# Fitting a minibinder to a Carnobacterium acyl-CoA thioester hydrolase

An arginine on one of the target's helices stood out in a site made mostly of loops, offering both a positive tip for salt bridges and a long stem for packing. The target was a YbgC/YbaW family acyl-CoA thioester hydrolase from Carnobacterium, and its partner was a 64-residue minibinder. All structures and binding effects described here were computed, and none was measured.

Target sequence: MKLEPYYRKVFFYETDQMGIVHHSNVIRWFEEARFDLLDQLGYGSGFLEEEGLGSPVLDVACQYKTMVRFNDELTIRIGVKSNSSARLTFNYLVLHGDKIAASGETTHCFINKAGKIISLKRQYPVLYQTLEQLKEENK

Starting binder: SMILRDSDLVPWRLSEVAEALGLSDSDYEVDVEPDGSAYYQLKSEPDGMYTNQQFADLARAARQ

Folding the sequences together gives this model.
Amino acid sequence: MKLEPYYRKVFFYETDQMGIVHHSNVIRWFEEARFDLLDQLGYGSGFLEEEGLGSPVLDVACQYKTMVRFNDELTIRIGVKSNSSARLTFNYLVLHGDKIAASGETTHCFINKAGKIISLKRQYPVLYQTLEQLKEENK
Amino acid sequence: SMILRDSDLVPWRLSEVAEALGLSDSDYEVDVEPDGSAYYQLKSEPDGMYTNQQFADLARAARQ
């Protein structure tokens, strides 16, 4: 499956007066990359809205390797690390040129309008199988 | 047998919850995550799953 990485610049509001990125913004970039991936798969915010689904974050982990600054151009690679009936884990690499600036993982579930956790395998089998393929390609 | 827990209550076994709800083994499925978290899919309610606490709460309500 051909997917594009997420590309972005570091914006001024993401930095301190020295032009250095506040660490919390990397977690926001993970979210941007995740929604970009879901959009490319056809399961983005429009799909979630139509189906009445939320996808809350259960866990976030981030390792900071190098500083990034205002106007740095970043490439964020996202993959599926694990995929179960109730939980989905993505992993992330934040690249600045050839260097890894940060890496991390996020774990999610999907909830319906009643606030119940749903099984993607049972209720969205095509999405589930697509995520399984991405997981295998991420090995 | 799996123990269902509420933070302030005596642990429930899955068999006790199923008995309280009048469920046989064919009425639900259990999905267990690597960390031991369990989710319960009632076949009569395909739209979502119950957590351990929610499933125990159903049994508690059924006891009246």

In the starting model, that arginine, R122, met the binder's E29, D31 and Q41. The target's R87 met binder residues E33, D35, S37 and Y39, while a binder loop ran along the target's K116 and I117. Each candidate was made from, and compared with, the best design so far, called the template.

## 1. D47S

With D47S included, the binder was predicted to track the template closely. The binder's loop residue D47 had made a backbone hydrogen bond with the target's N112. The serine candidate could not be placed reliably on the target, so contacts could not explain the tie. The starting design remained the template.

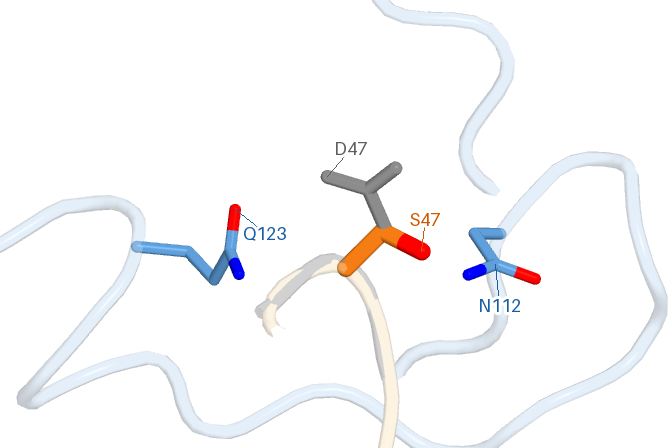
D47S is shown with the old side chain in gray, the new one in orange and target residues N112 and Q123 in blue. Each close-up shows one of several predicted models, with close polar atoms joined by dashes; a bond that most other predictions lack is treated as absent in the text.

## 2. Q41W

After Q41W, the predicted affinity was far higher. On the binder's fourth strand, glutamine had rested against the target's R122 alone, whereas tryptophan spread across S119, R122 and Q123. Its broad ring probably covered this patch more fully.

The binder's loop contacts shifted too. E45 gained a backbone hydrogen bond with the target's K116, and D47 gained packing and a salt bridge there, while Y50 lost its hydrogen bond to that lysine and M49 lost touch with the target's I118. Q41W was carried forward.

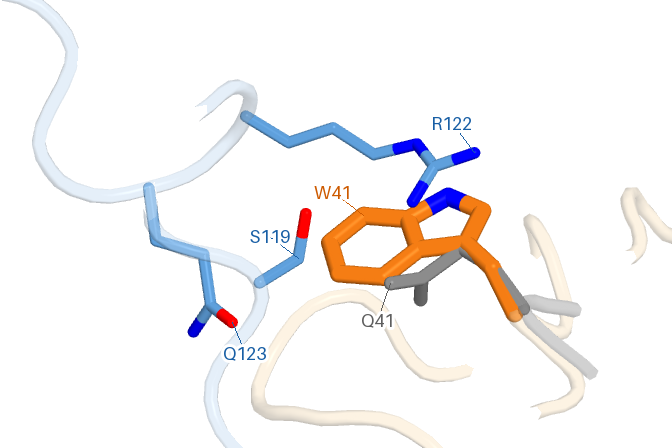
Q41W is shown with target residues S119, R122 and Q123.

## 3. E29D and G48L

Together, E29D and G48L were computed to be strongly unfavorable for binding. E29, on the binder's third strand, had formed a salt bridge with the target's R122, and loop residue G48 a backbone hydrogen bond with the target's K116. No dependable pose emerged. Aspartate has less reach than glutamate, and leucine allows fewer backbone shapes than glycine, so either could have been responsible. Neither was kept.

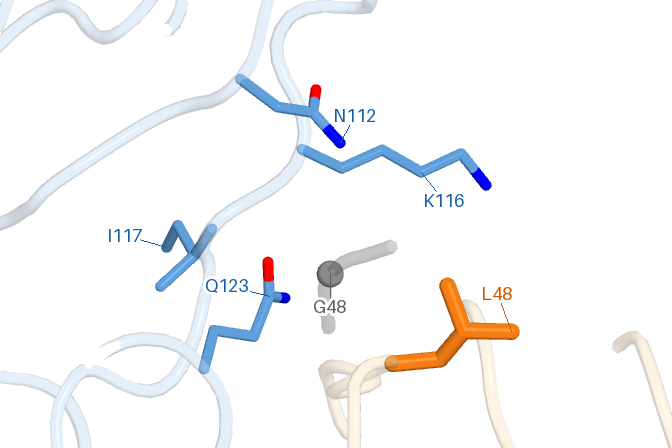
G48L is shown with target residues N112, K116, I117 and Q123.

## 4. D31Y

Predicted binding after D31Y was far worse than the template's. From the binder's third strand, D31 had nestled against the target's S85, hydrogen-bonded to it and paired with the charge of R122. The candidate's placement was uncertain, but a bulky neutral ring plausibly suited this spot less than a compact acid. D31 stayed.

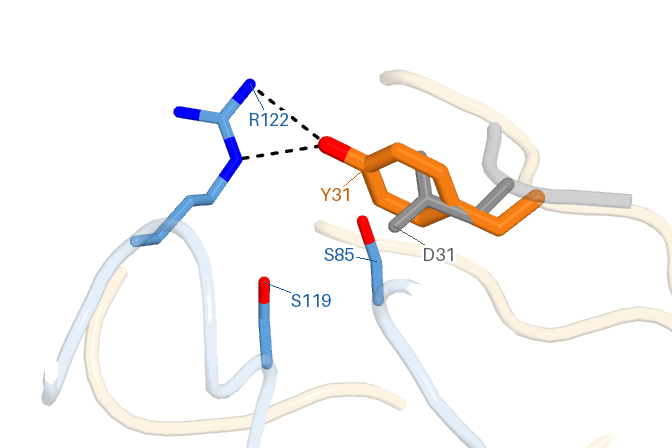
D31Y is shown with target residues S85, S119 and R122.

## 5. D31A and E33W

As long as it carried D31A and E33W, the binder was expected to fall far short of the template. Alanine removed the acid that had engaged the target's S85 and R122. Along the same strand, tryptophan replaced a glutamate that had hydrogen-bonded to the target's S84 and lain against R87. The model gave no trustworthy arrangement, and the effects could not be separated. Both mutations were dropped.

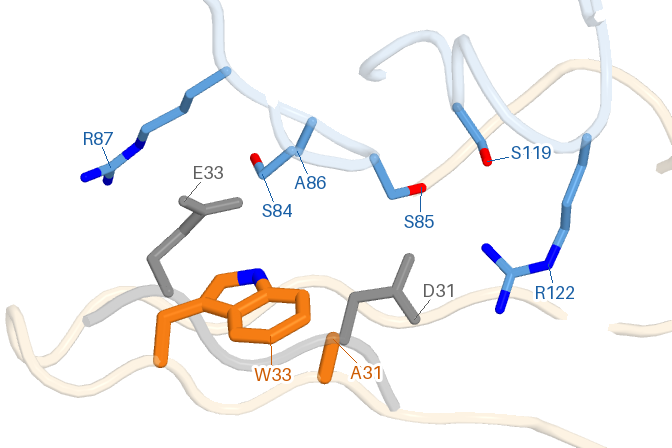
E33W and D31A are laid onto the earlier design's pose, with target residues S84, S85, A86, R87, S119 and R122.

## 6. E19A

After E19A, the modelled affinity was about the same. Position 19 lay in the binder's first helix, where neither glutamate nor alanine made lasting contact with the target, consistent with the lack of effect. The template was unchanged.

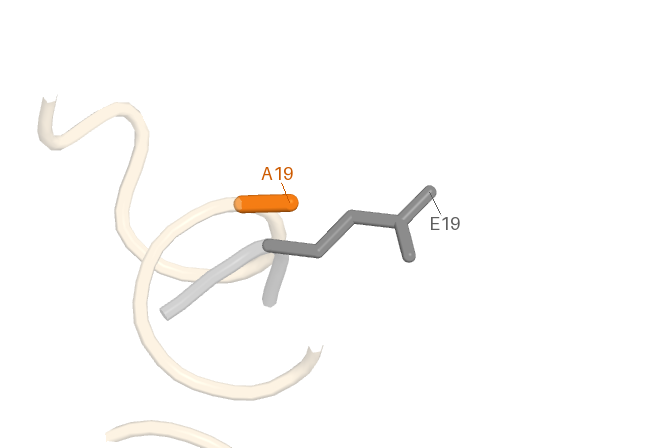
E19A is shown with no target residue close enough to be drawn.

## 7. S1E

S1E was predicted to be favorable for binding. Neither serine nor glutamate at the binder's N-terminus touched the target steadily, so the contacts did not explain the gain. Long-range attraction to the positively charged site was one untested possibility. S1E joined Q41W in the template.

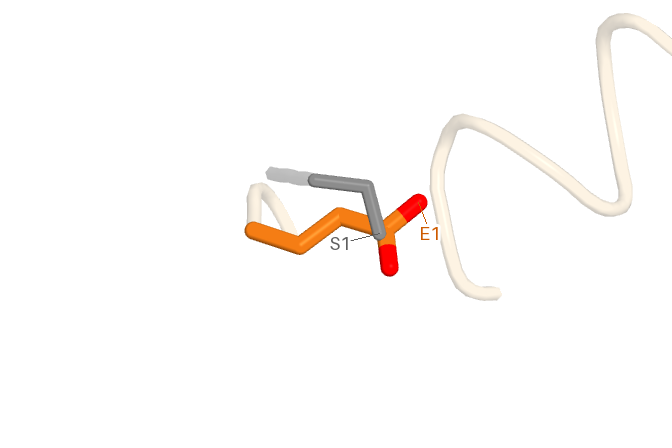
S1E is shown with no target residue near enough to appear.

## 8. E45D

Computed binding after E45D was worse than the template's. In the binder's loop, aspartate preserved both the salt bridge and the backbone hydrogen bond with the target's K116. However, the binder's P46 lost its backbone hydrogen bond with the target's Q123, and neighboring D47 stopped packing against the lysine. Holding the same partner with a shorter side chain may have tugged the loop out of position. E45D was set aside.

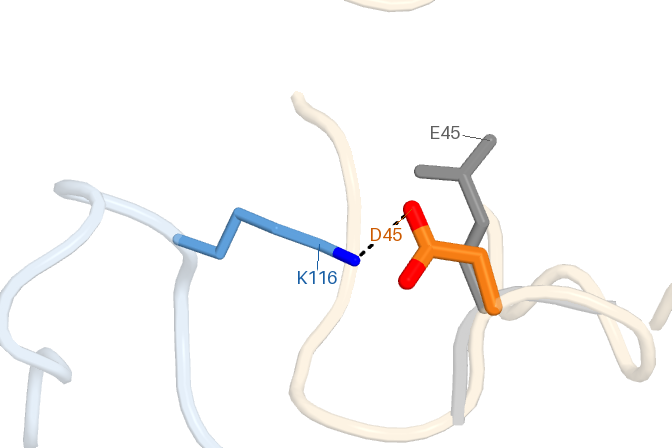
E45D is shown with target residue K116.

## 9. E33Y

With E33Y included, the binder was predicted to underperform the template by a wide margin. Tyrosine still leaned on the target's R87, but traded glutamate's hydrogen bond with S84 for one with the backbone of A86. The binder also lost D31's packing against the target's S85, along with E45's backbone bond and D47's packing at the target's K116. Accommodating the ring seemed to disturb contacts well beyond its own strand. E33 stayed.

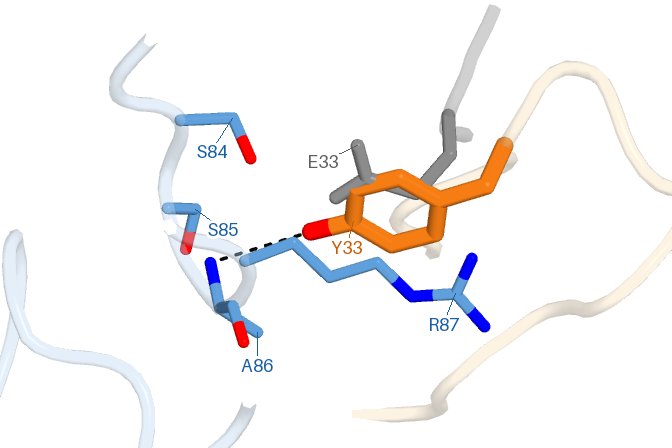
E33Y is shown with target residues S84, S85, A86 and R87.

## 10. Y50I

After Y50I, the expected affinity was far lower. Both side chains lay against the target's K116 from the binder's loop, but with isoleucine the binder's Q54 lost its hydrogen bond to the backbone of the target's G115. A shorter, branched side chain may have supported the local geometry less well than tyrosine. Y50 was retained.

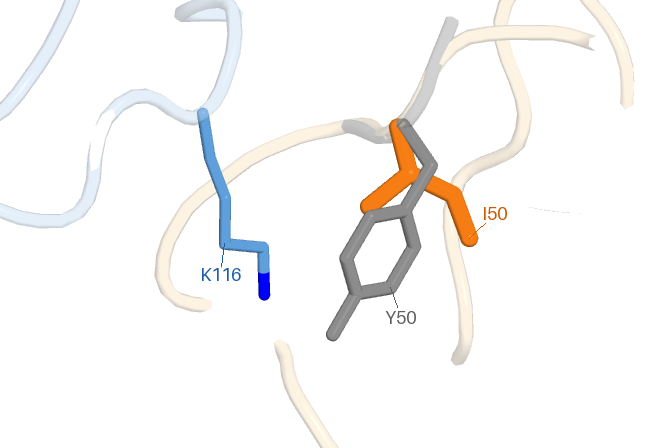
Y50I is shown with target residue K116.

## 11. E45D and Y50W

The pairing of E45D with Y50W was modelled as strongly unfavorable. The binder's D45 kept the salt bridge to the target's K116 but lost the backbone bond, while W50 still touched that lysine. The binder's D47 lost its packing and salt bridge there, and P46 its backbone bond with the target's Q123. E45D alone had cost less, suggesting that tryptophan added to the harm, at least in this combination. Neither was kept.

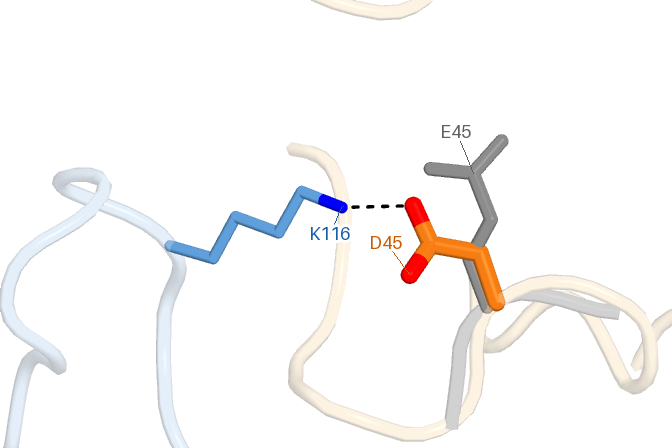
E45D is shown beside the target's K116.

## 12. S37V and W41Q

Predicted binding after S37V and W41Q was far poorer than the template's. On the binder's fourth strand, S37 had hydrogen-bonded to the target's R87, which valine, lacking a hydroxyl, only grazed. Q41 met the target's R122 as tryptophan had, but the binder's loop lost some of its hold on the target's K116 and Q123. Undoing the earlier Q41W gain probably contributed, while valine's share remained unknown. The template stood.

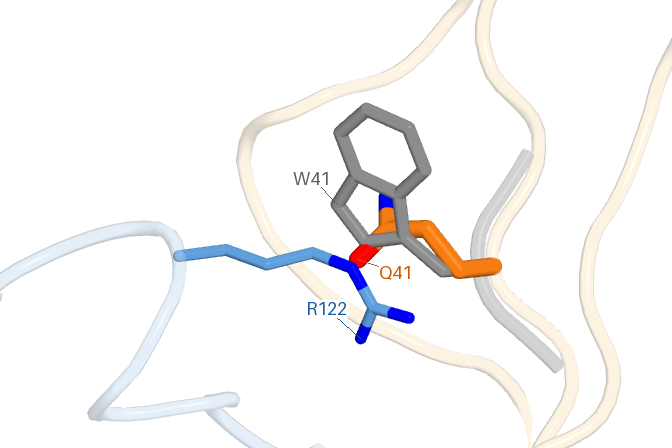
W41Q is shown with target residue R122.

## 13. L9G and E45M

As long as it carried L9G and E45M, the binder was expected to outbind the template. Position 9, on the binder's second strand, had no persistent target contact before or after. M45 kept the backbone hydrogen bond with the target's K116 but gave up the salt bridge. Elsewhere, the binder's E33 gained packing against the target's A86, and P46 lost its backbone bond with the target's Q123.

The charge at binder position 45 thus appeared dispensable. Given aspartate's result, length may have mattered more, although neither mutation could be credited alone. Both were carried forward.

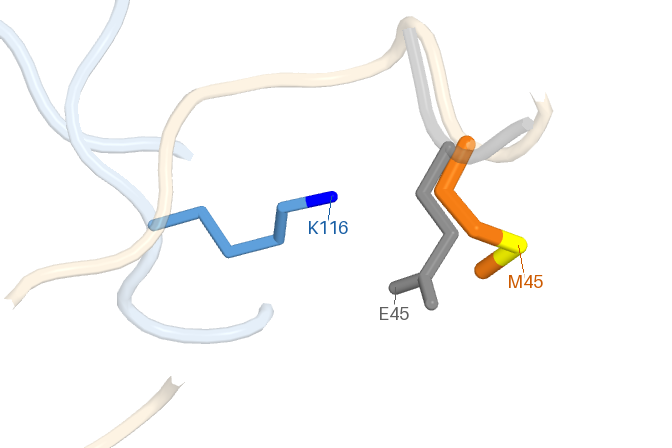
E45M is shown with target residue K116.

## 14. D35E

After D35E, the computed affinity was lower. Either acid in this binder loop formed a salt bridge with the target's R87, but with glutamate the binder's S37 lost its hydrogen bond to that arginine. The extra methylene probably upset the spacing that let both residues share a partner. D35 stayed.

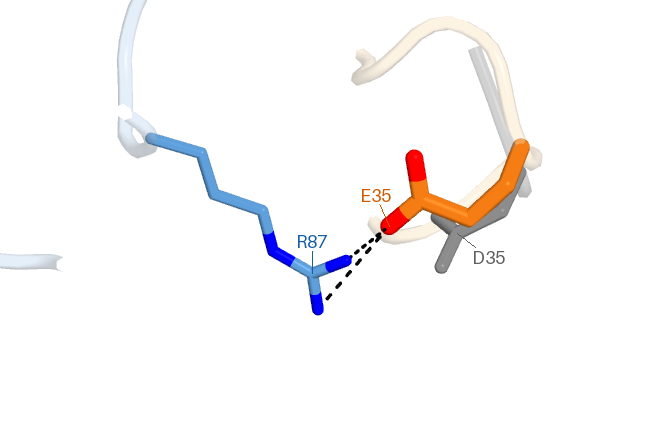
D35E is shown with target residue R87.

## 15. Y39D and P46A

Y39D with P46A was predicted to be highly unfavorable. Y39, on the binder's fourth strand, had covered the target's A86 and I117 and hydrogen-bonded to R87, whereas loop residue P46 had only brushed the target's Q123. The candidate had no reliable placement. Losing the ring seemed the likelier cause, but removing proline could also have loosened the loop. Both mutations were discarded.

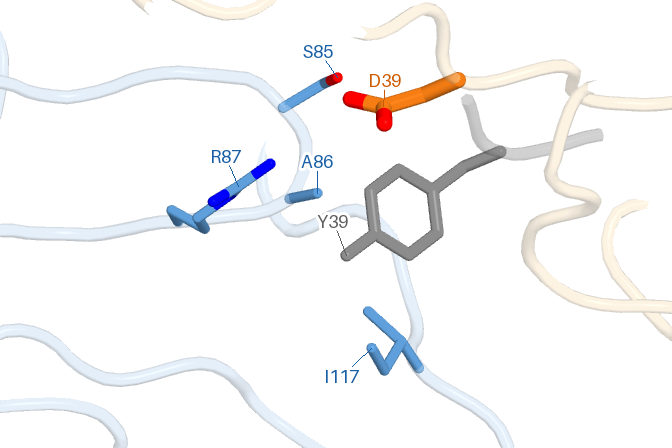
Y39D is shown with target residues S85, A86, R87 and I117.

## 16. E29Q

Modelled binding after E29Q was worse than the template's. Glutamine is close to glutamate in size but neutral, and the salt bridge with the target's R122 became a hydrogen bond. The binder's P46 regained its backbone bond with the target's Q123, while E33 lost its packing against the target's A86. The result suggested that charge mattered here, and E29 stayed.

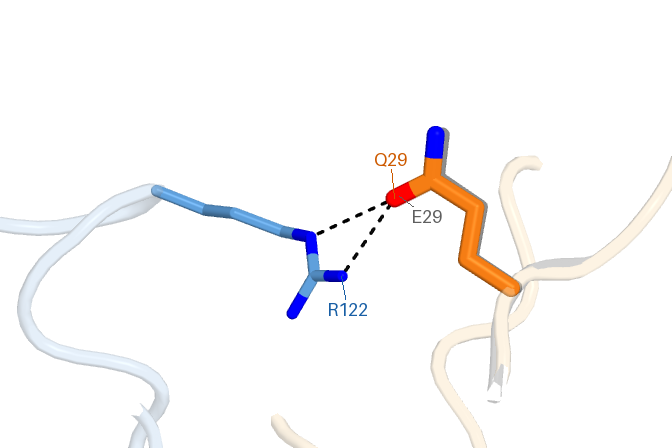
E29Q is shown with target residue R122.

## The resulting design

The best design was candidate 13, which carried S1E, L9G, Q41W and E45M. It was predicted to bind far better than the starting binder, and its interface was modelled with confidence.

Final binder: EMILRDSDGVPWRLSEVAEALGLSDSDYEVDVEPDGSAYYWLKSMPDGMYTNQQFADLARAARQ

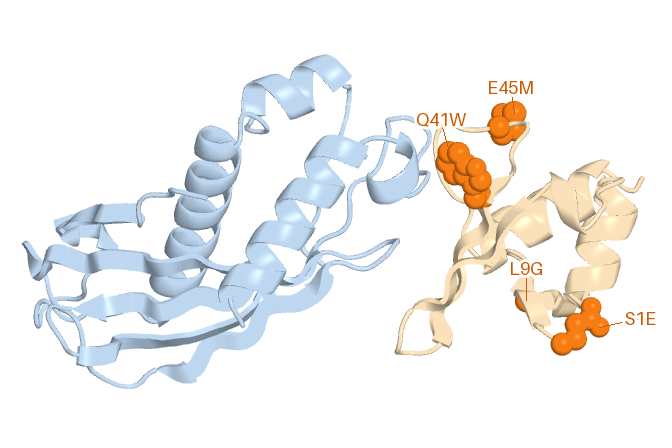
The whole final complex is shown with the target in pale blue, the binder in pale orange and the side chains that differ from the start as orange spheres.

## What this target wanted from a binder

Around the target's R122, the predictions favored acids beside a broad aromatic ring: glutamate at binder position 29, a compact aspartate at 31 and tryptophan at 41. Around the target's R87, they favored keeping the binder's E33, D35, S37 and Y39, which combined charge, hydrogen bonds and packing. Positions 37 and 39 were changed only alongside others, so their individual needs were less certain.

Along the target's K116 and I117, the favored binder used backbone hydrogen bonds from positions 45, 48 and 49, with M49 and Y50 supplying packing. Tyrosine was preferred at 50, while methionine served at 45 in the company of L9G. Away from the interface, glutamate was favored at position 1 for reasons the contacts left open.

The predictions argued against bulky rings at binder positions 31 and 33, neutralizing 29, lengthening the acid at 35 and shortening it at 45. Several disfavored mutations kept their own contacts while their neighbors lost theirs, so the predictions generally favored side chains that fitted the surrounding network as well as their immediate partner.